# Fitting a nanobody to a DUF2190 family protein

How does a binder grip a surface where greasy side chains lie beside charges and exposed backbone? This site on a bacterial DUF2190 family protein mixes all three, and covering a polar group costs energy unless a new partner replaces its water. The effects described here come from predicted structures and may not hold for real binding.

Target sequence: MASGPAKFVQEGGSIDYTPGADVLVGAVVVQADLIGITQAPIKAGQLGSIAVTGVFDFNKAVGAGSAIPAGTLTYWDAAAQNATKNAAAGANKLIGKAVKATVDADTIVRVRLQQ

Starting nanobody: QVQLQESGGGLVQAGGSLRLSCAASGSSYGFGLMGWYRQAPGKEREFVAGIQRDETPFYADSVKGRFTISRDNAKNTVYLQMNSLKPEDTAVYYCAVRLPGVVLSGGGDPDDMDYWGQGTQVTVSS

Backbone model:
């Protein structure tokens, strides 16, 4: 059976990442439209990895209108460091979908990474 | 290493005021949610006030209108101005913070803060 133009490299649950500055664990890394999560500290210039699959709890804005229903497309507001249902016309990059409903008072939203 | 340093507790008469401060260090990206919790003797720890990185505050019903939370992101410091204090406000007050990004403490619980201070005693005499 002939193979196509693509070649398998790895399963892709995590990918290589070399930061330009020290990065703490649990950082949300934005690479254009890709969201990855550090699961260990990575020093500047050292090869590490970011998770690009999985279910994570993200900080969420609190207040009127901030509830994120289950299944809702959920975006990362890097300026506020919060997950939000507001895409802000592409300024907020897609994380994935919320896996549990939240109410306005919730400070956390659980999101499955899916870009 | 993240460290929290609380100050401003003490003894005050009912109707008086105190201002709590908590300086956080050890994160080059700063902090996300910052807040105050309290624990009176024989009671569970309860939420008092929180403030998001964009400075949007929120409060427990029992303190609304009397307490004001604020933060200085340049100093990574959160403040709690407590006015019209009542004897029922007597407790150990704890500062707590989350790191930006994902929540490290296991998620799901509204009280899931990443780091906690040692606490400062507030005593309101009648």
């Amino acid at each position: 059976m002939a193979s196509g133009p693509a070649k398998f490299v790895q399963e892709g649950g995590s990918i290589d990442y070399t930061p330009g500055a020290d990065v703490l664990v649990g950082a949300v890394v934005v690479q254009a439209d890709l969201i990855g999560i550090t699961q260990a500290p990575i020093k500047a210039g050292q090869l590490g990895s970011i998770a690009v699959t999985g279910v994570f709890d993200f900080n969420k804005a609190v207040g009127a209108g901030s509830a994120i229903p289950a299944g809702t497309l959920t975006y990362w507001d890097a300026a506020a460091q919060n997950a939000t249902k507001n895409a802000a016309a592409g300024a907020n990059k897609l994380i994935g979908k919320a896996v549990k409903a939240t109410v306005d008072a919730d400070t956390i939203v659980r999101v499955r990474l899916q870009q | 290493q993240v460290q929290l340093q609380e100050s401003g507790g003490g003894l005050v008469q009912a109707g008086g005021s105190l201002r709590l401060s908590c300086a956080a260090s050890g994160s080059s990206y700063g902090f996300g949610l910052m807040g105050w919790y309290r624990q009176a003797p024989g009671k569970e720890r309860e939420f008092v006030a929180g403030i998001q990185r964009d400075e949007t505050p929120f409060y427990a019903d029992s303190v609304k209108g009397r307490f004001t939370i604020s933060r200085d992101n340049a100093k990574n410091t959160v403040y709690l101005q407590m006015n019209s204090l009542k004897p029922e406000d007597t407790a150990v007050y704890y500062c707590a913070v989350r790191l930006p990004g994902v929540v490290l403490s296991g998620g799901g619980d509204p009280d899931d803060m990443d780091y906690w201070g040692q606490g400062t005693q507030v005593t309101v005499s009648s």

Numbering runs sequentially along each chain, without an antibody scheme. Mutations are always in the nanobody, whose binding loops are CDR1, CDR2 and CDR3. Each step is compared with the parent sequence, the best design so far.

## Step 1. L99E and G107L

In CDR3, Leu99 rests against target Leu24, while the backbones of Leu99 and Gly107 hydrogen-bond to target Asn59 and Asp57, respectively. Together, the mutations are predicted to loosen binding, and the starting sequence stays. No reliable complex emerges. A charge beside leucine could be responsible, as could lost glycine flexibility.

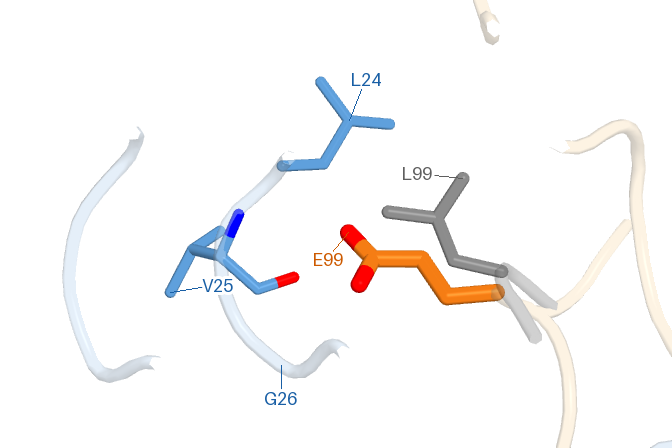
L99E laid onto the parent's pose near target Leu24, Val25 and Gly26, with the old side chain gray, the new one orange and target residues blue. Dashes in these pictures mark polar contacts in a single prediction; some don't hold up in repeat predictions, and the text doesn't count them.

## Step 2. R53K and P100L

Arg53 in CDR2 and Pro100 in CDR3 both lean on target Gln81. The model suggests that the pair leaves affinity lower than before, so neither is kept. The variant's placement is uncertain. Lysine keeps the charge but lacks arginine's flat tip, and leucine removes proline's backbone restraint; either might matter.

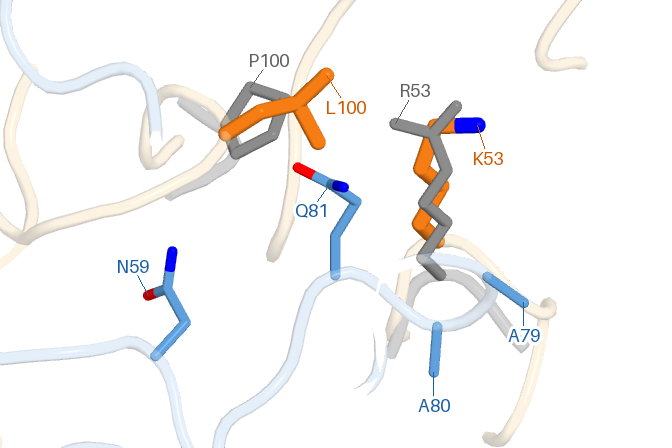
R53K and P100L near target Asn59, Ala79, Ala80 and Gln81.

## Step 3. P57A

Pro57 in CDR2 has no lasting contact with the target. P57A improves predicted affinity and joins the parent sequence. Alanine makes no steady contact either, although binder Ser28 gains a hydrogen bond to the backbone of target Asp22. The effect may be indirect, through loop shape.

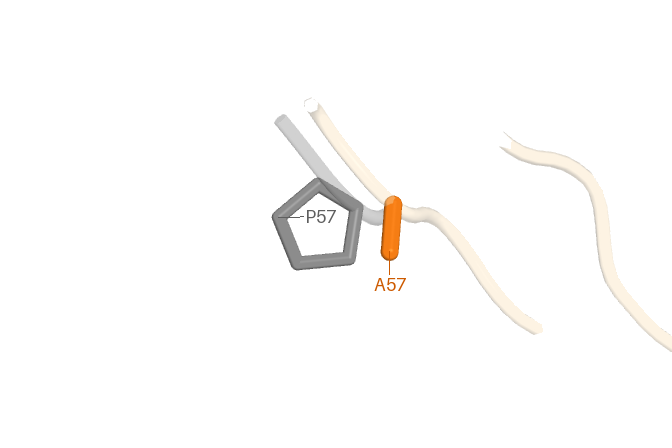
P57A, with no target residue close enough to draw.

## Step 4. G101Y

Gly101 in CDR3 hydrogen-bonds through its backbone to target Asn59. The computed effect of G101Y on binding is strongly unfavorable, and glycine stays. The model cannot place the variant convincingly. This stretch probably needs the close approach or unusual backbone angles that glycine allows.

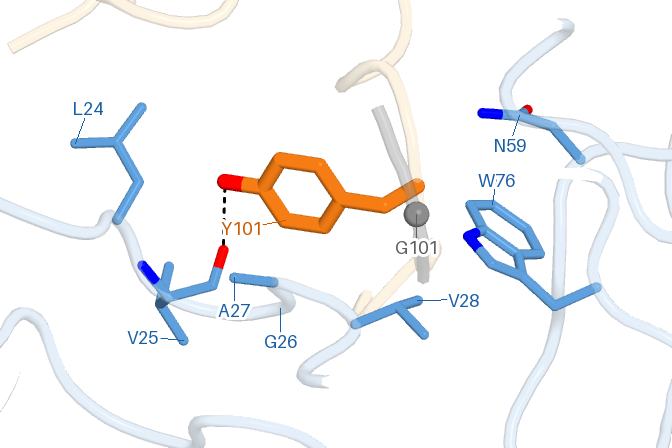
G101Y near target Leu24, Val25, Gly26, Val28, Asn59 and Trp76.

## Step 5. V102Y

Val102 in CDR3 makes a backbone-to-backbone hydrogen bond with target Gly26 and nestles among target Gly26, Ile37, Phe56 and Phe58. The V102Y variant is predicted to bind far less tightly than the parent and is dropped. It has no dependable bound structure, perhaps because tyrosine overfills this hydrophobic pocket.

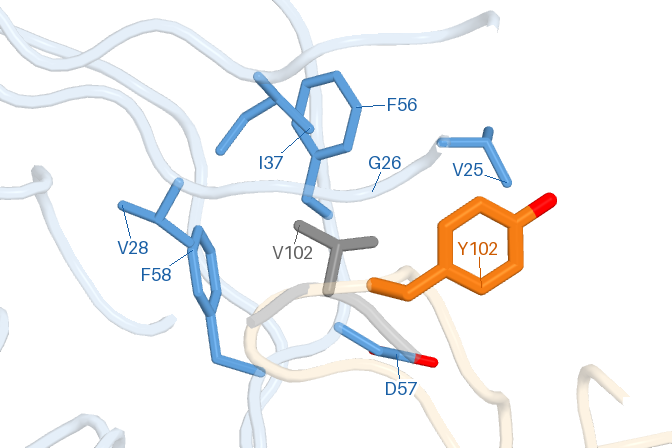
V102Y near target Gly26, Val28, Ile37, Phe56 and Phe58.

## Step 6. V102H and L104F

Val102 occupies that pocket, and nearby Leu104 lies against target Val25. This variant is expected to show much weaker binding, so the parent stands. Its docking is unresolved. A polar ring plausibly suits the pocket poorly, but histidine's effect cannot be separated from phenylalanine's.

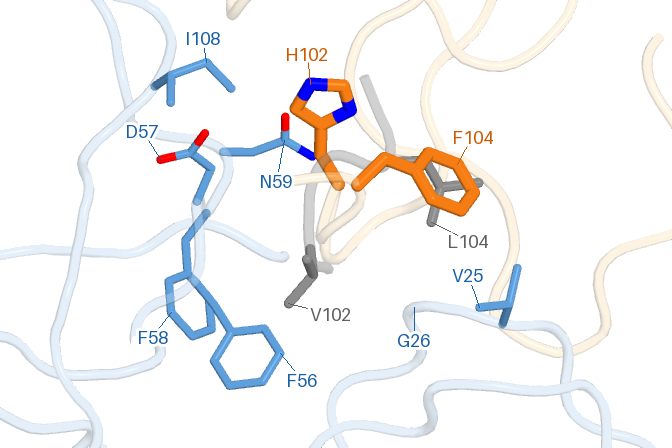
V102H and L104F near target Val25, Gly26, Phe56 and Phe58.

## Step 7. G101P

Gly101 offers target Asn59 a backbone hydrogen bond. Introduced into the parent, G101P greatly loosens predicted binding and is discarded. Again no trustworthy complex forms. Proline lacks a backbone NH and restricts the chain, so this result, like tyrosine's, fits a need for glycine's compactness and freedom.

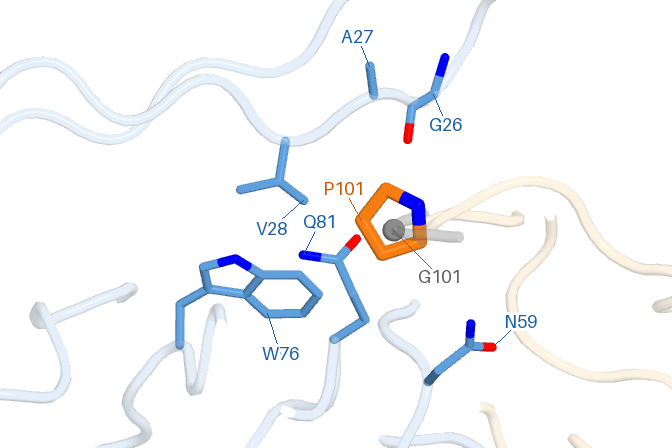
G101P near target Gly26, Val28, Asn59, Trp76 and Gln81.

## Step 8. L99N and D112R

Leu99 touches target Leu24 and bonds through its backbone to target Asn59; Asp112, also in CDR3, contacts target Ile108. The model suggests that the pair leaves affinity much higher than before, and both enter the parent sequence.

Asn99 keeps the backbone bond and adds hydrogen bonds to the backbone of target Val25 and Gly26. Arg112 still touches target Ile108 and forms a salt bridge with target Asp57, despite lying near the like-charged target Arg110. Both new residues find polar partners, so either could contribute.

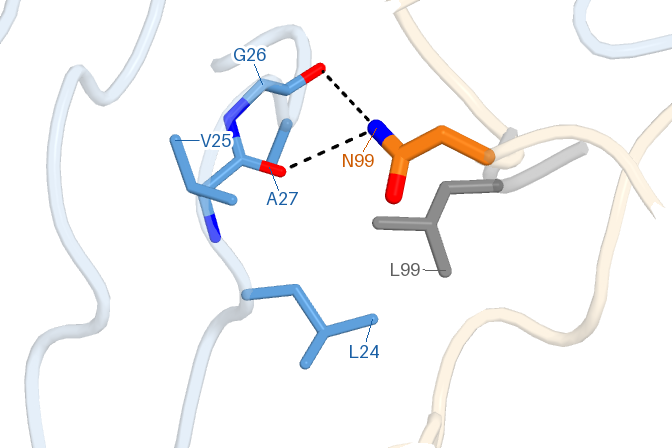
L99N near target Leu24, Val25, Gly26 and Ala27.

## Step 9. L104N

Leu104 covers target Val25. L104N sharply weakens predicted affinity, so leucine remains. Asparagine holds no steady contact, and binder Asn99 loses its bond to target Gly26, although binder Gly101 gains a backbone-to-backbone bond with target Asn59. A small polar amide is probably a poor substitute for leucine's hydrophobic cover.

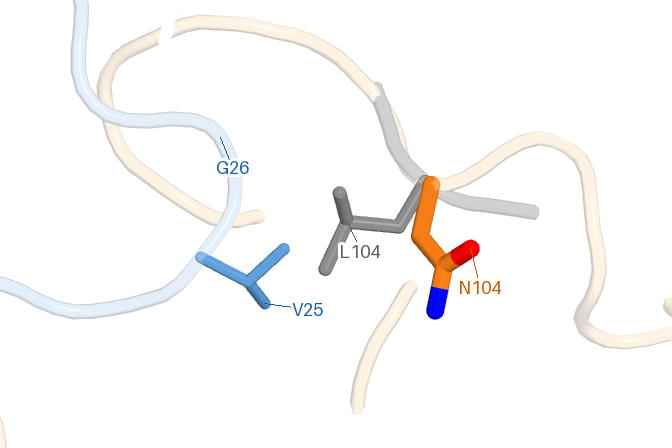
L104N near target Val25 and Gly26.

## Step 10. G26H and V103S

The binder's Gly26, in CDR1, only grazes target Leu24. Val103 in CDR3 pairs its backbone with that of target Asp57 and presses against target Asp57, Asn59 and Ile108. The pair's computed effect is strongly unfavorable, and neither is retained.

His26 finds no steady partner, while Ser103 keeps only the backbone bond. Binder Asn99 loses its bonds to target Val25 and Gly26, and binder Gly101 its bond to target Asn59, though some packing appears elsewhere. Losing valine's nonpolar surface may unsettle the loop, but histidine could share the blame.

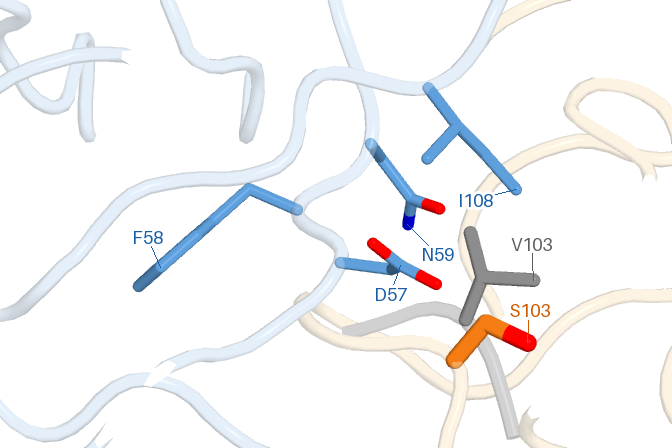
V103S near target Asp57, Phe58, Asn59 and Ile108.

## Step 11. R53K and G101R

Arg53 now rests on target Ala80 and Gln81, and Gly101 bonds to target Asn59. The variant is predicted to bind far less tightly than the parent and is set aside. No credible pose results. Replacing glycine is the likelier cause, given steps 4 and 7, though R53K is never tested alone.

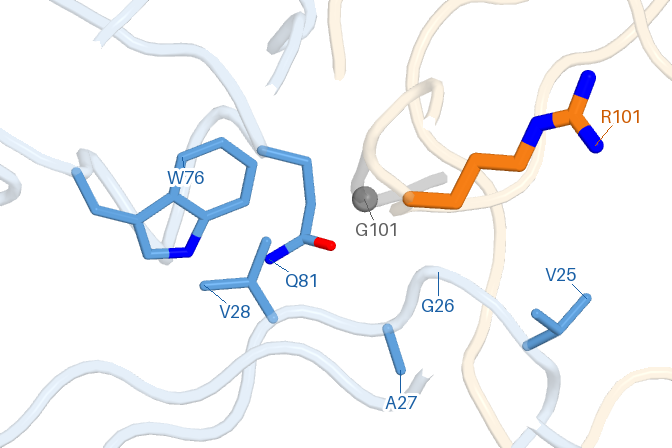
G101R near target Val25, Gly26, Val28, Trp76 and Gln81.

## Step 12. N99L and V102I

Asn99 hydrogen-bonds to target Val25, Gly26 and Asn59, and Val102 sits in the hydrophobic pocket. This variant is expected to show stronger binding, and it becomes the parent sequence.

The restored Leu99 merely brushes target Asn59, while Ile102 keeps all of valine's contacts. Binder Tyr29 takes over from Ser28 in bonding to target Asp22, binder Leu33 meets target Thr107, and binder Gly101 adds a backbone bond to target Gln81. Isoleucine may fill the pocket better while keeping valine's β-branching, a fork at the first side-chain carbon. Neither mutation is isolated, but Asn99 appears dispensable here.

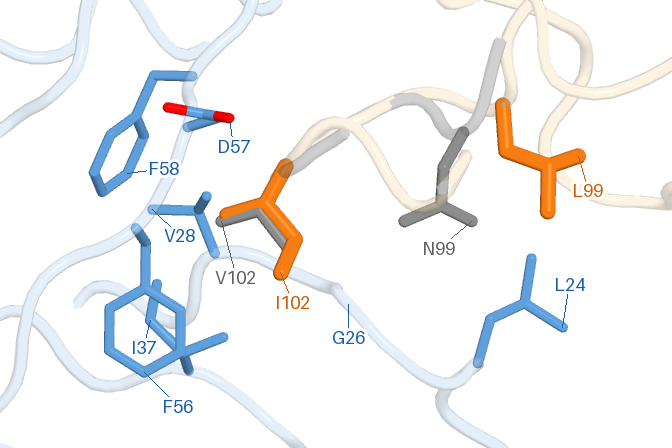
N99L and V102I near target Leu24, Gly26, Ile37, Phe56 and Phe58.

## Step 13. I102T and V103M

Ile102 fills the pocket, and Val103 lies along target Asp57, Asn59 and Ile108. Together, the mutations are predicted to loosen binding severely, and both are rejected. The model settles on no clear complex. Threonine may bury a hydroxyl among nonpolar groups, and methionine may be too long for its site.

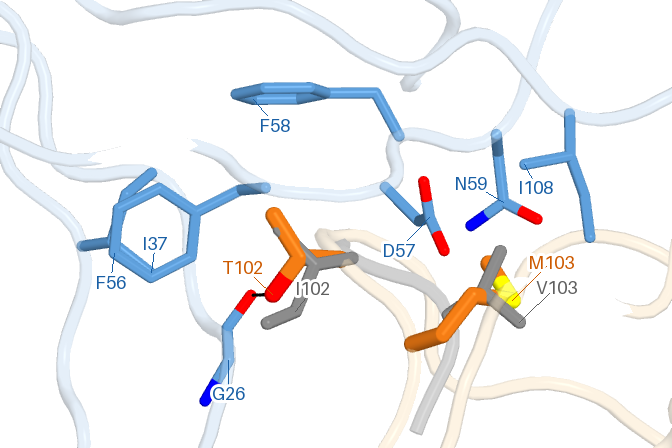
I102T and V103M near target Ile37, Phe56, Asp57, Asn59 and Ile108.

## Step 14. R98T and I102L

Arg98 in CDR3 hydrogen-bonds to target Asn59 and Thr107, including the latter's backbone, and touches target Ile108; Ile102 holds the pocket. The model suggests that the pair leaves affinity far lower than before, so the parent is unchanged. The bound arrangement is uncertain. Threonine probably cannot reach arginine's partners, and leucine's different branching may also fit poorly.

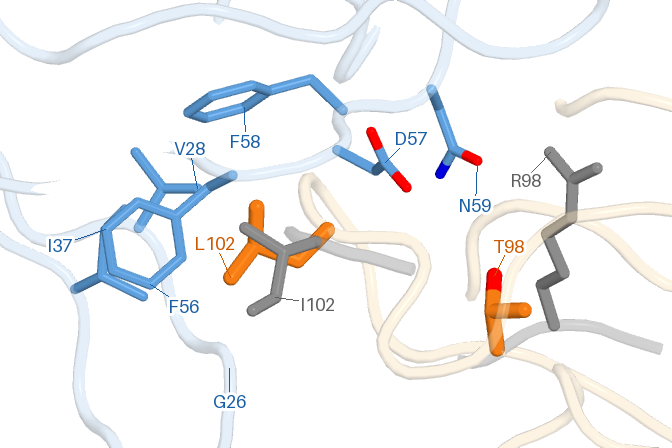
R98T and I102L near target Gly26, Ile37, Phe56, Phe58 and Asn59.

## Step 15. Q52L

Gln52 in CDR2 hydrogen-bonds to the backbone of target Lys60 and Val62 and contacts target Ala61 and Val62. Q52L greatly weakens predicted affinity and is not kept. Leucine retains only the Val62 contact, although binder Leu99 regains its backbone bond to target Asn59. The likely cost is leaving the target's backbone without the amide's hydrogen bonds.

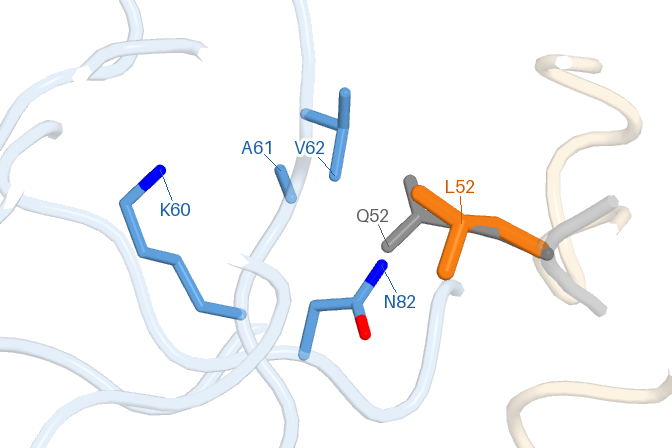
Q52L near target Lys60, Ala61, Val62 and Asn82.

## Step 16. V103L

Val103 pairs with the backbone of target Asp57 and touches target Asp57, Asn59 and Ile108. The computed effect of V103L is strongly unfavorable, so valine stays. Leucine keeps these contacts and adds target Phe58. Binder Leu99 and Gly101 gain backbone bonds to target Asn59, while Gly101 loses its bond to target Gln81.

The contacts do not explain so large a drop. Valine's β-branching favors an extended backbone, and serine, methionine and leucine all lack it, which offers one possible reason.

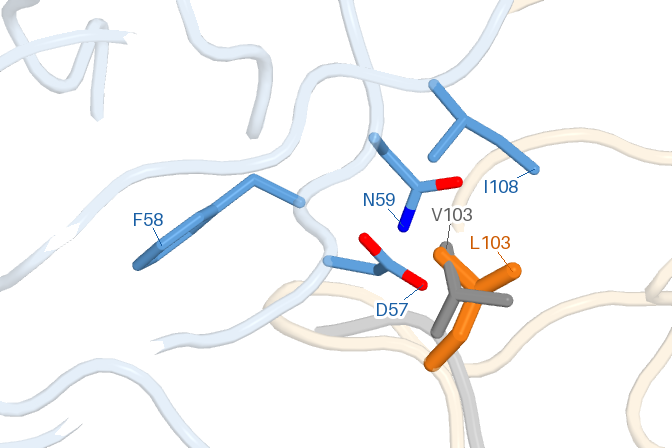
V103L near target Asp57, Phe58, Asn59 and Ile108.

## Step 17. D54N

Asp54 in CDR2 just skims target Ala80. The D54N variant is predicted to bind about as tightly as the parent, which is retained. Asparagine sits more fully against Ala80, but the charge at this peripheral position seems to matter little.

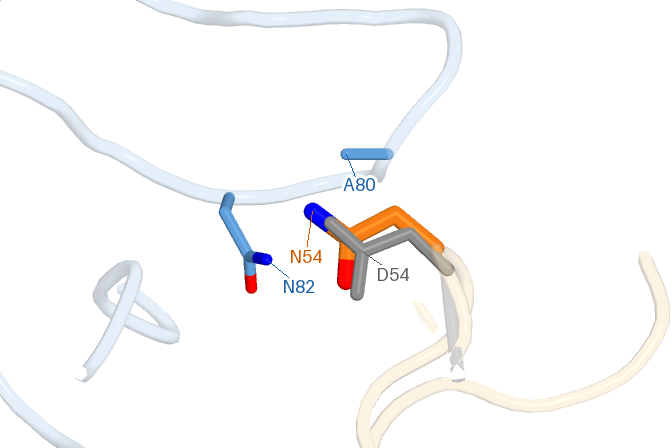
D54N near target Ala80 and Asn82.

## What this target wants

The best design comes from step 12 and carries P57A, V102I and D112R. Its interface is modelled with confidence, and its predicted binding is far stronger than the starting nanobody's.

Final nanobody: QVQLQESGGGLVQAGGSLRLSCAASGSSYGFGLMGWYRQAPGKEREFVAGIQRDETAFYADSVKGRFTISRDNAKNTVYLQMNSLKPEDTAVYYCAVRLPGIVLSGGGDPDRMDYWGQGTQVTVSS

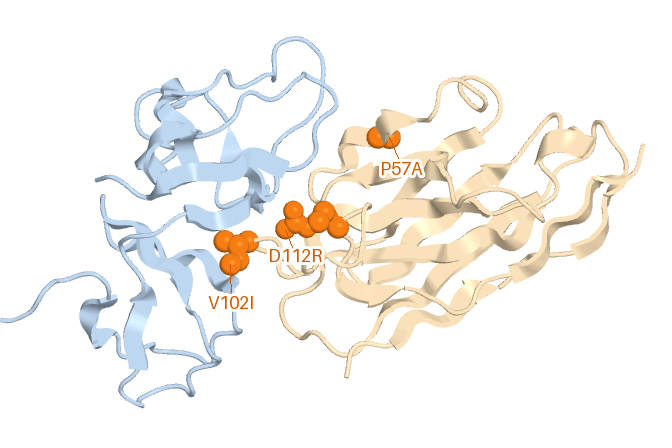
The final complex, with the target pale blue, the binder pale orange and side chains that differ from the start as orange spheres.

The predictions favor a closely fitted CDR3 core: glycine at 101, isoleucine or valine at 102 in the pocket of target Ile37, Phe56 and Phe58, valine at 103 along target Asp57, and hydrophobic leucine at 104 over target Val25.

Around that core, they favor polar side chains with specific partners. Binder Gln52 satisfies the backbone of target Lys60 and Val62, binder Arg98 reaches target Asn59 and Thr107, and binder Arg112 pairs with target Asp57, though neither arginine position is tested alone. Alanine is preferred to proline at binder position 57, and position 54 accepts aspartate or asparagine.

The predictions argue against replacing Gly101, putting rings or polar groups at 102, lengthening 103, making 104 polar, or trading the amide at 52 for a hydrocarbon.